Q: The site has a glycine set in a helix, a spot with no side chain at all. The target is an anti-sigma factor antagonist from Pontibacter, with this sequence: MKQFDVTTEQLGEIAIVRLKGELDASTSPVADTAMSEALKSTSKAVLIDCSALTYISSAGLGAVLSTYHDCNHRSVQLFLYGLQPKIKSVLNILGLEKVIPIATTEKEALYAVNGKAL

The starting design is a 92-residue minibinder: SSEEKADNELFELLLKVLERLFELFDEAHEMLENHPGELSEKEKERLKKYKVYLKDQIEGLIERMKRVPRFKYVEKRYMRRFEKVKREVEEQ

Co-folded model of the target and the binder:
Amino acid sequence: MKQFDVTTEQLGEIAIVRLKGELDASTSPVADTAMSEALKSTSKAVLIDCSALTYISSAGLGAVLSTYHDCNHRSVQLFLYGLQPKIKSVLNILGLEKVIPIATTEKEALYAVNGKAL
Amino acid sequence: SSEEKADNELFELLLKVLERLFELFDEAHEMLENHPGELSEKEKERLKKYKVYLKDQIEGLIERMKRVPRFKYVEKRYMRRFEKVKREVEEQ
């Protein structure tokens, strides 16, 4: 069984959810819980750190899309950042790179949610 | 209602991904069925493994989409398409 770890960090009104390992159908409940709790604890933005994310299934993408949707419903910004090239390719093939807000680095994501253009 | 609009937006996003997965599967299957002479044995093996991967992705996404209320109106259609995908993987 491959490990999947999630940690959450609060930076003012911004929550950062850090994903490590493989996000798939078996690990998505852990990710769902963490992202939902992060959204409840913030009023401005949820940033999802994907720099240690090594694999994502379509079920895992479903979890991310549900969170993106929930953020939009609450007028909370969502950004993914740190996507490894393989994961970014999956998003592109599935037509999601233009849909989900993506930044290259944490610094860029923070700039975007604090009102600076990327 | 705003809750209805929200459910429709999520449904449309998930459906877009599901349709793309089916499209990718059909493309790989078509290549194996109609162009085998254009493929090395290693390329055929990779495409067969890719079809298995796509089948698993379709299955996982369908299971998650069952949580979305609007999916019930199209569920039979997509389960039928998925059964065809399963058969086509089993036949290779």

How do they meet?

A: All structures and binding outcomes here are computed predictions, not measurements. Binder helix 1 lays L10, L14, V17, L21 and L24 along target H69, L65, L96, L94 and I93. On helix 2, Q57 hydrogen-bonds to target Y55 and S58, while R64 covers that glycine, G62.

Q: Does L21V tighten or loosen the modelled complex?

A: It loosens it greatly. Binder L21 rests against target L94, and with valine there is no reliable pose. Valine may be too short to reach across, and its branching near the backbone suits a helix less well.

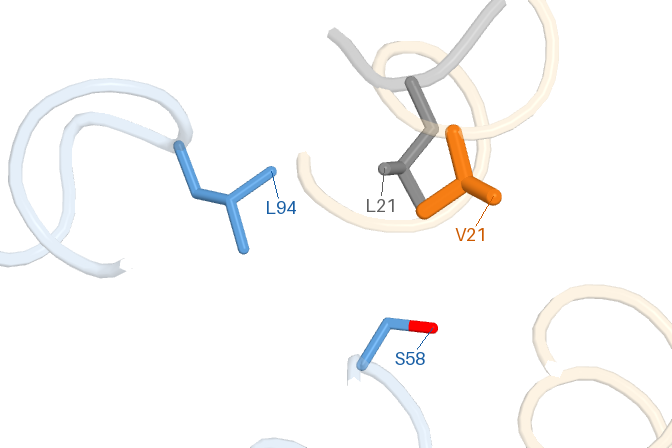
L21V beside target S58 and L94, with the old side chain gray, the new one orange and target residues blue. Throughout, dashed lines are the polar contacts of just the one model drawn; some don't hold up in repeat predictions, and the text doesn't count them.

Q: What does Y53F+Q57N+R64K do to target engagement?

A: Engagement is predicted to be much weaker. These helix 2 replacements remove a hydroxyl near target Y55, shorten the amide bonding to Y55 and S58, and swap out the arginine that forms a salt bridge with target D32. No dependable pose emerges, and the blame cannot be divided.

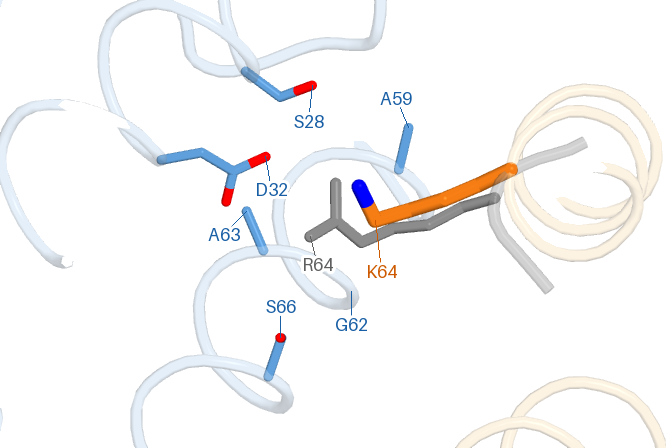
R64K with target S28, D32, A59, G62, A63 and S66.

Q: Does Q57D tend to improve or spoil binding?

A: It seems to do neither in the prediction. Aspartate gives up the hydrogen bond to target Y55 but bonds to both the side chain and backbone of S58, perhaps an even trade. The starting design remains the running best.

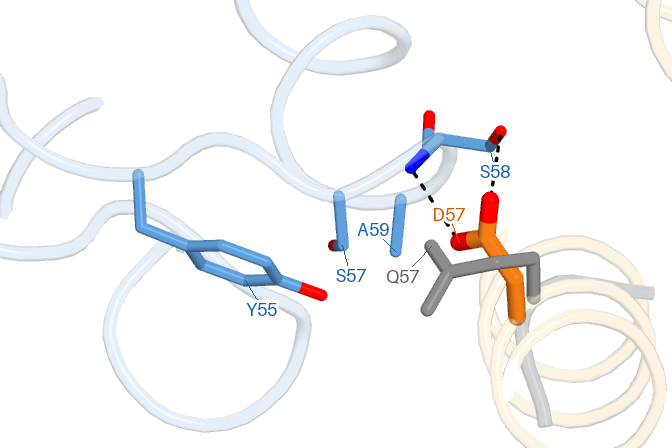
Q57D with target Y55, S57, S58 and A59.

Q: Could G60E give the binder a tighter hold?

A: Yes, the predicted hold is tighter. Binder G60, on helix 2, only grazes target S58 and A59. Glutamate reaches A25 and A59 and hydrogen-bonds to S57, apparently filling space that glycine leaves empty. This variant becomes the running best.

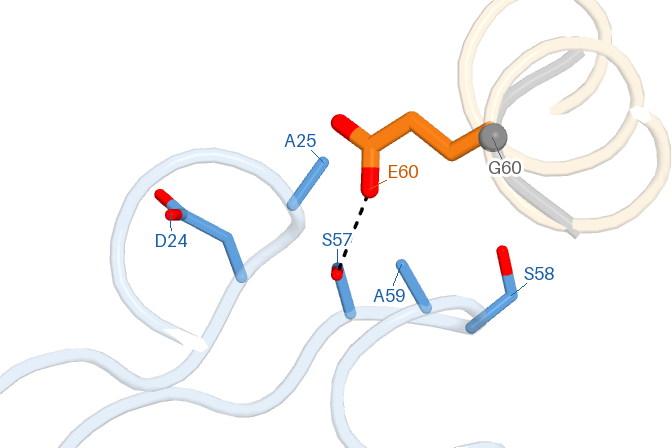
G60E with target D24, A25, S57, S58 and A59.

Q: Would R64F be worth keeping?

A: Yes, predicted binding improves. Arginine's salt bridge with target D32 and hydrogen bond to S66 disappear, while phenylalanine lies against G62 and A63. Glycine leaves the helix backbone exposed, and a flat ring may suit that surface well enough to outweigh the lost polar bonds. R64F is carried forward with G60E.

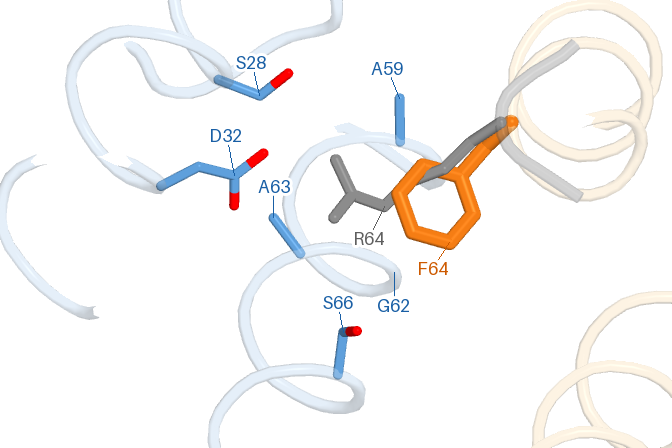
R64F with target S28, D32, A59, G62, A63 and S66.

Q: What is the verdict on L21M?

A: Neutral; computed binding is about flat. Methionine keeps leucine's contact with target L94 and also touches S58. A long, flexible side chain appears acceptable here, but the running best keeps leucine.

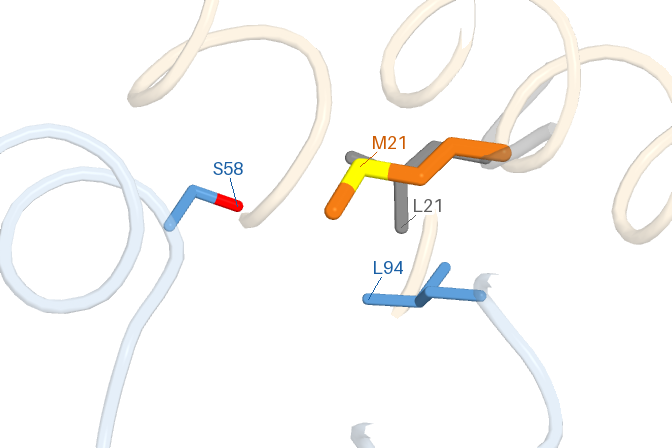
L21M with target S58 and L94.

Q: In the model, is the complex tighter or looser with L14V?

A: Much looser. Binder L14 sits against target L65, which valine hardly reaches. On helix 2, E60 also loses its bond to the target A59 backbone, and F64 loses contact with A63. This suggests that L14 helps seat both helices.

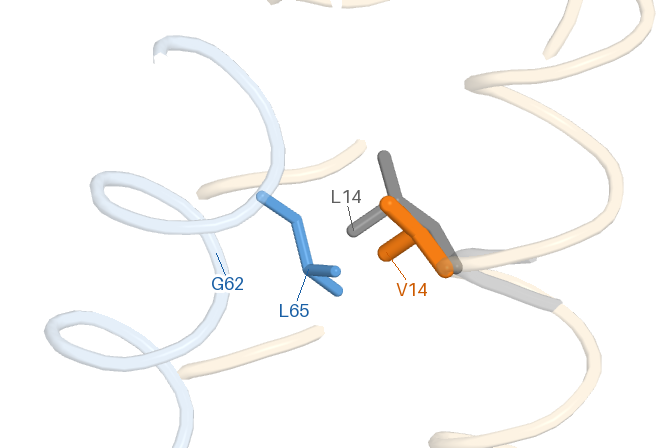
L14V with target G62 and L65.

Q: What consequence do you expect from D7P+L10V+E60T?

A: Far weaker engagement is expected, and the binder cannot be placed with confidence. Proline may disrupt helix 1 near target H69. Valine shortens a leucine touching target L65, S66 and H69, and threonine may not span glutamate's contacts with A25, S57 and A59. Any of these could be responsible.

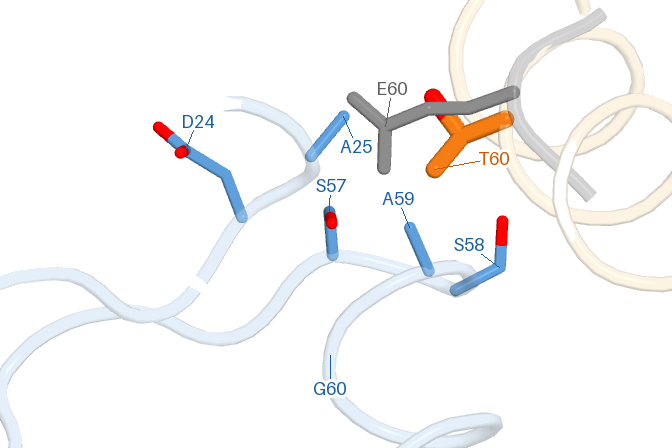
Binder E60T with target D24, A25, S57, S58, A59 and G60.

Q: Is Q57E likely to improve binding or spoil it?

A: It is predicted to spoil it. Glutamate keeps glutamine's contacts with target Y55, S57 and S58 and adds a hydrogen bond to S58, so the contacts do not explain the loss. Repulsion from nearby binder E60, absent in the Q57D variant, is one possibility.

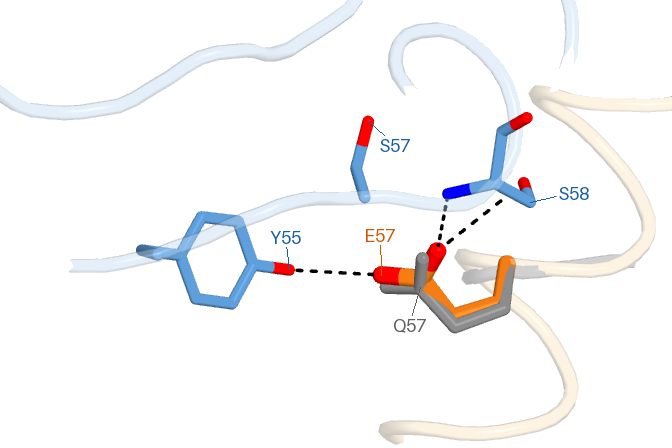
Q57E with target Y55, S57 and S58.

Q: Could E60K strengthen the hold?

A: No, the modelled hold is far looser. Glutamate's hydrogen bonds to target S57 and the A59 backbone vanish, as does its contact with A25, and lysine merely brushes the area. This spot at the start of a target helix probably favors a negatively charged hydrogen-bond acceptor.

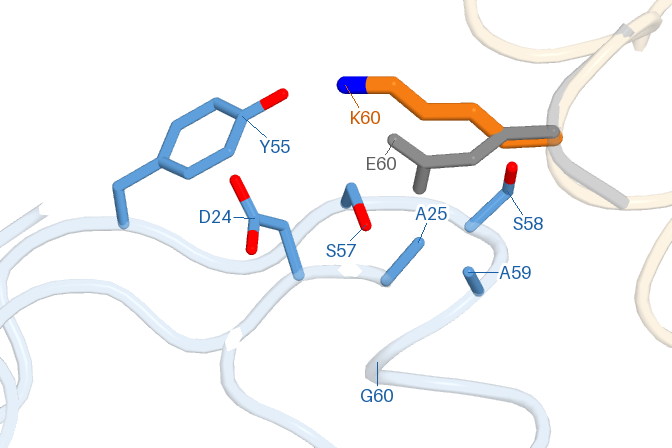
Binder E60K with target D24, A25, Y55, S57, S58, A59 and G60.

Q: If A6S+L21E+L61M were adopted, would it be worth keeping?

A: Yes, computed binding improves. Binder S6 hydrogen-bonds to target H69, which alanine scarcely meets. E21 trades leucine's contact with target L94 for a hydrogen bond to S58. On helix 2, M61 still leans on target S58, though without leucine's backbone hydrogen bond. No replacement can be credited alone, and all three enter the running best.

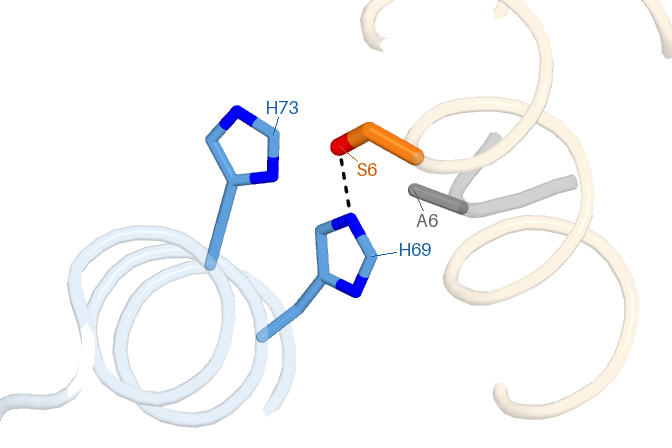
A6S with target H69 and H73.

Q: What verdict would you give E21Y?

A: Neutral; predicted binding barely moves. Tyrosine exchanges the hydrogen bond to target S58 for packing against S58 and L94. Either polar bonding or packing seems to serve, given enough reach. E21 stays.

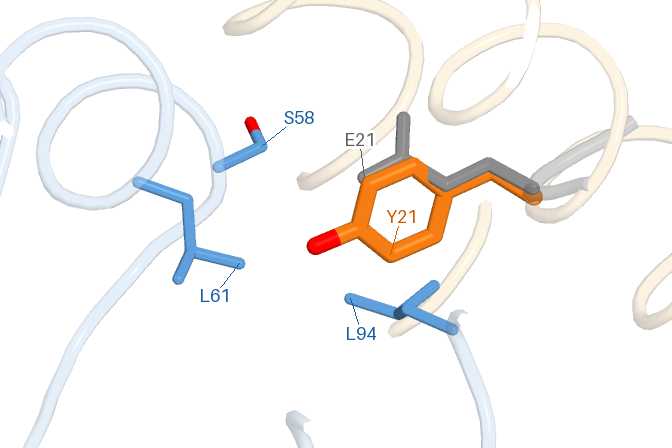
E21Y with the target's S58, L61 and L94.

Q: Does L24F tighten or loosen the computed complex?

A: It loosens it. Both side chains rest on target I93, and binder V17 even gains contact with L94, so the contacts offer no clear cause. The rigid ring may fit this part of helix 1 less comfortably.

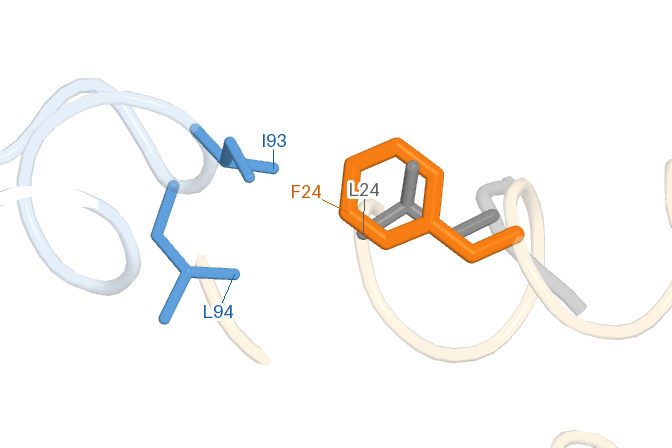
L24F with target I93 and L94.

Q: What is the prediction for engagement with F64L?

A: Much weaker engagement is predicted. Leucine still touches target G62 but loses A63. Hydrophobicity alone seems insufficient, since a branched side chain probably covers this shallow patch less well than a ring.

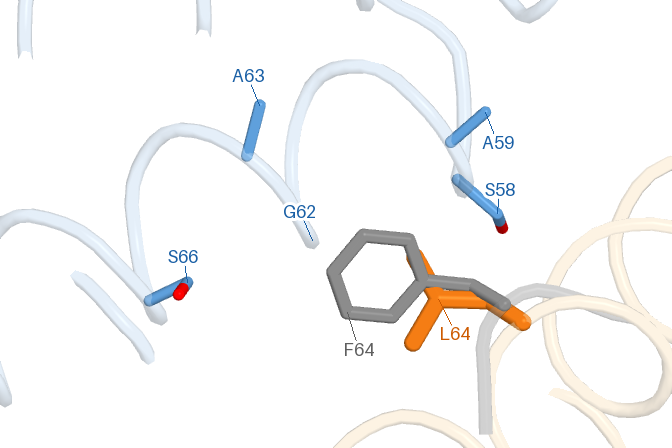
F64L with target S58, A59, G62, A63 and S66.

Q: Does E9K+L10F+L24H tend to help or harm binding?

A: It harms predicted binding severely. Binder K9 loses glutamate's faint touch on target H69, F10 adds L65 to its contacts with S66 and H69, and H24 adds a hydrogen bond to the I93 backbone. Helix 1 gains other contacts too, but binder S6 loses its bonds to H69 and F64 slips off A63. The binder may be sitting differently, though no single replacement can be blamed.

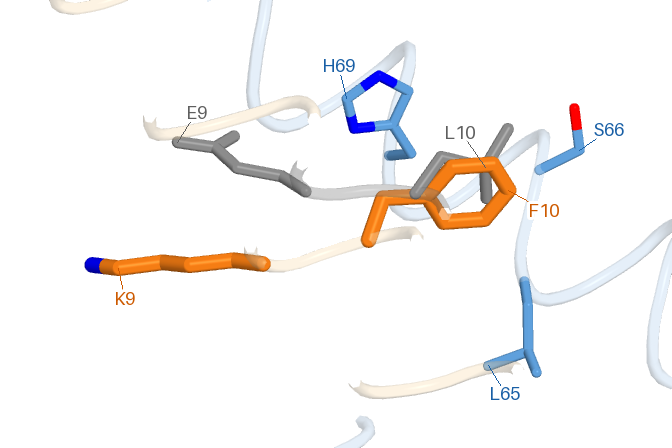
L10F and E9K with target L65, S66 and H69.

Q: Could F64Y give a tighter hold?

A: No, the modelled hold stays similar. Tyrosine keeps a ring on target G62 and hydrogen-bonds to its backbone and to S66, which may offset the lost contact with A63. F64 stays.

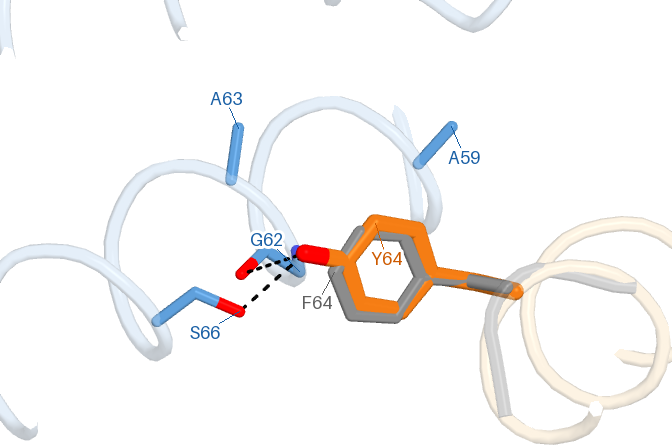
F64Y with target A59, G62, A63 and S66.

Q: Which design is best overall?

A: The one carrying A6S+L21E+G60E+L61M+R64F. It has a confidently modelled interface and is predicted to bind far better than the start: SSEEKSDNELFELLLKVLEREFELFDEAHEMLENHPGELSEKEKERLKKYKVYLKDQIEEMIEFMKRVPRFKYVEKRYMRRFEKVKREVEEQ

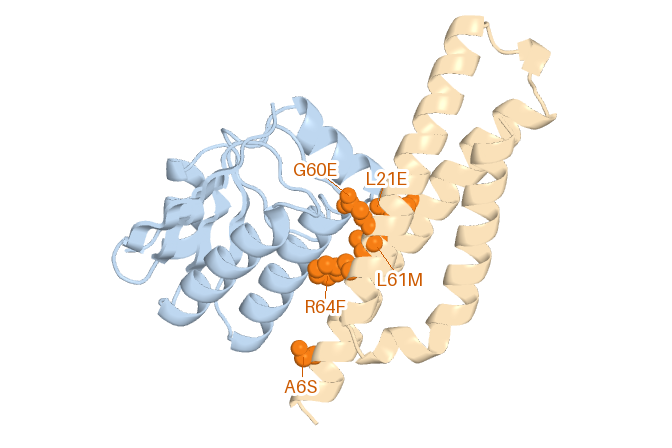
The whole final complex, with the target pale blue, the binder pale orange and side chains that differ from the start as orange spheres.

Q: What does this target want from a binder?

A: On binder helix 2, the predictions favor an aromatic ring at 64 over target G62, glutamate at 60 to accept hydrogen bonds around target S57 to A59, and glutamine at 57 beside target Y55, although aspartate is tolerated there in the starting design.

On helix 1, they favor leucines at 14 and 24 against target L65 and I93, and a side chain at 21 long enough to reach target S58 or L94. Binder L10, L13, V17 and R20 complete that face, while S6 and M61 have support only in combination with E21.

They argue against valine at 14 or 21, phenylalanine at 24, lysine at 60, leucine at 64, and glutamate at 57 alongside E60. Added contacts alone are no assurance of better predicted binding.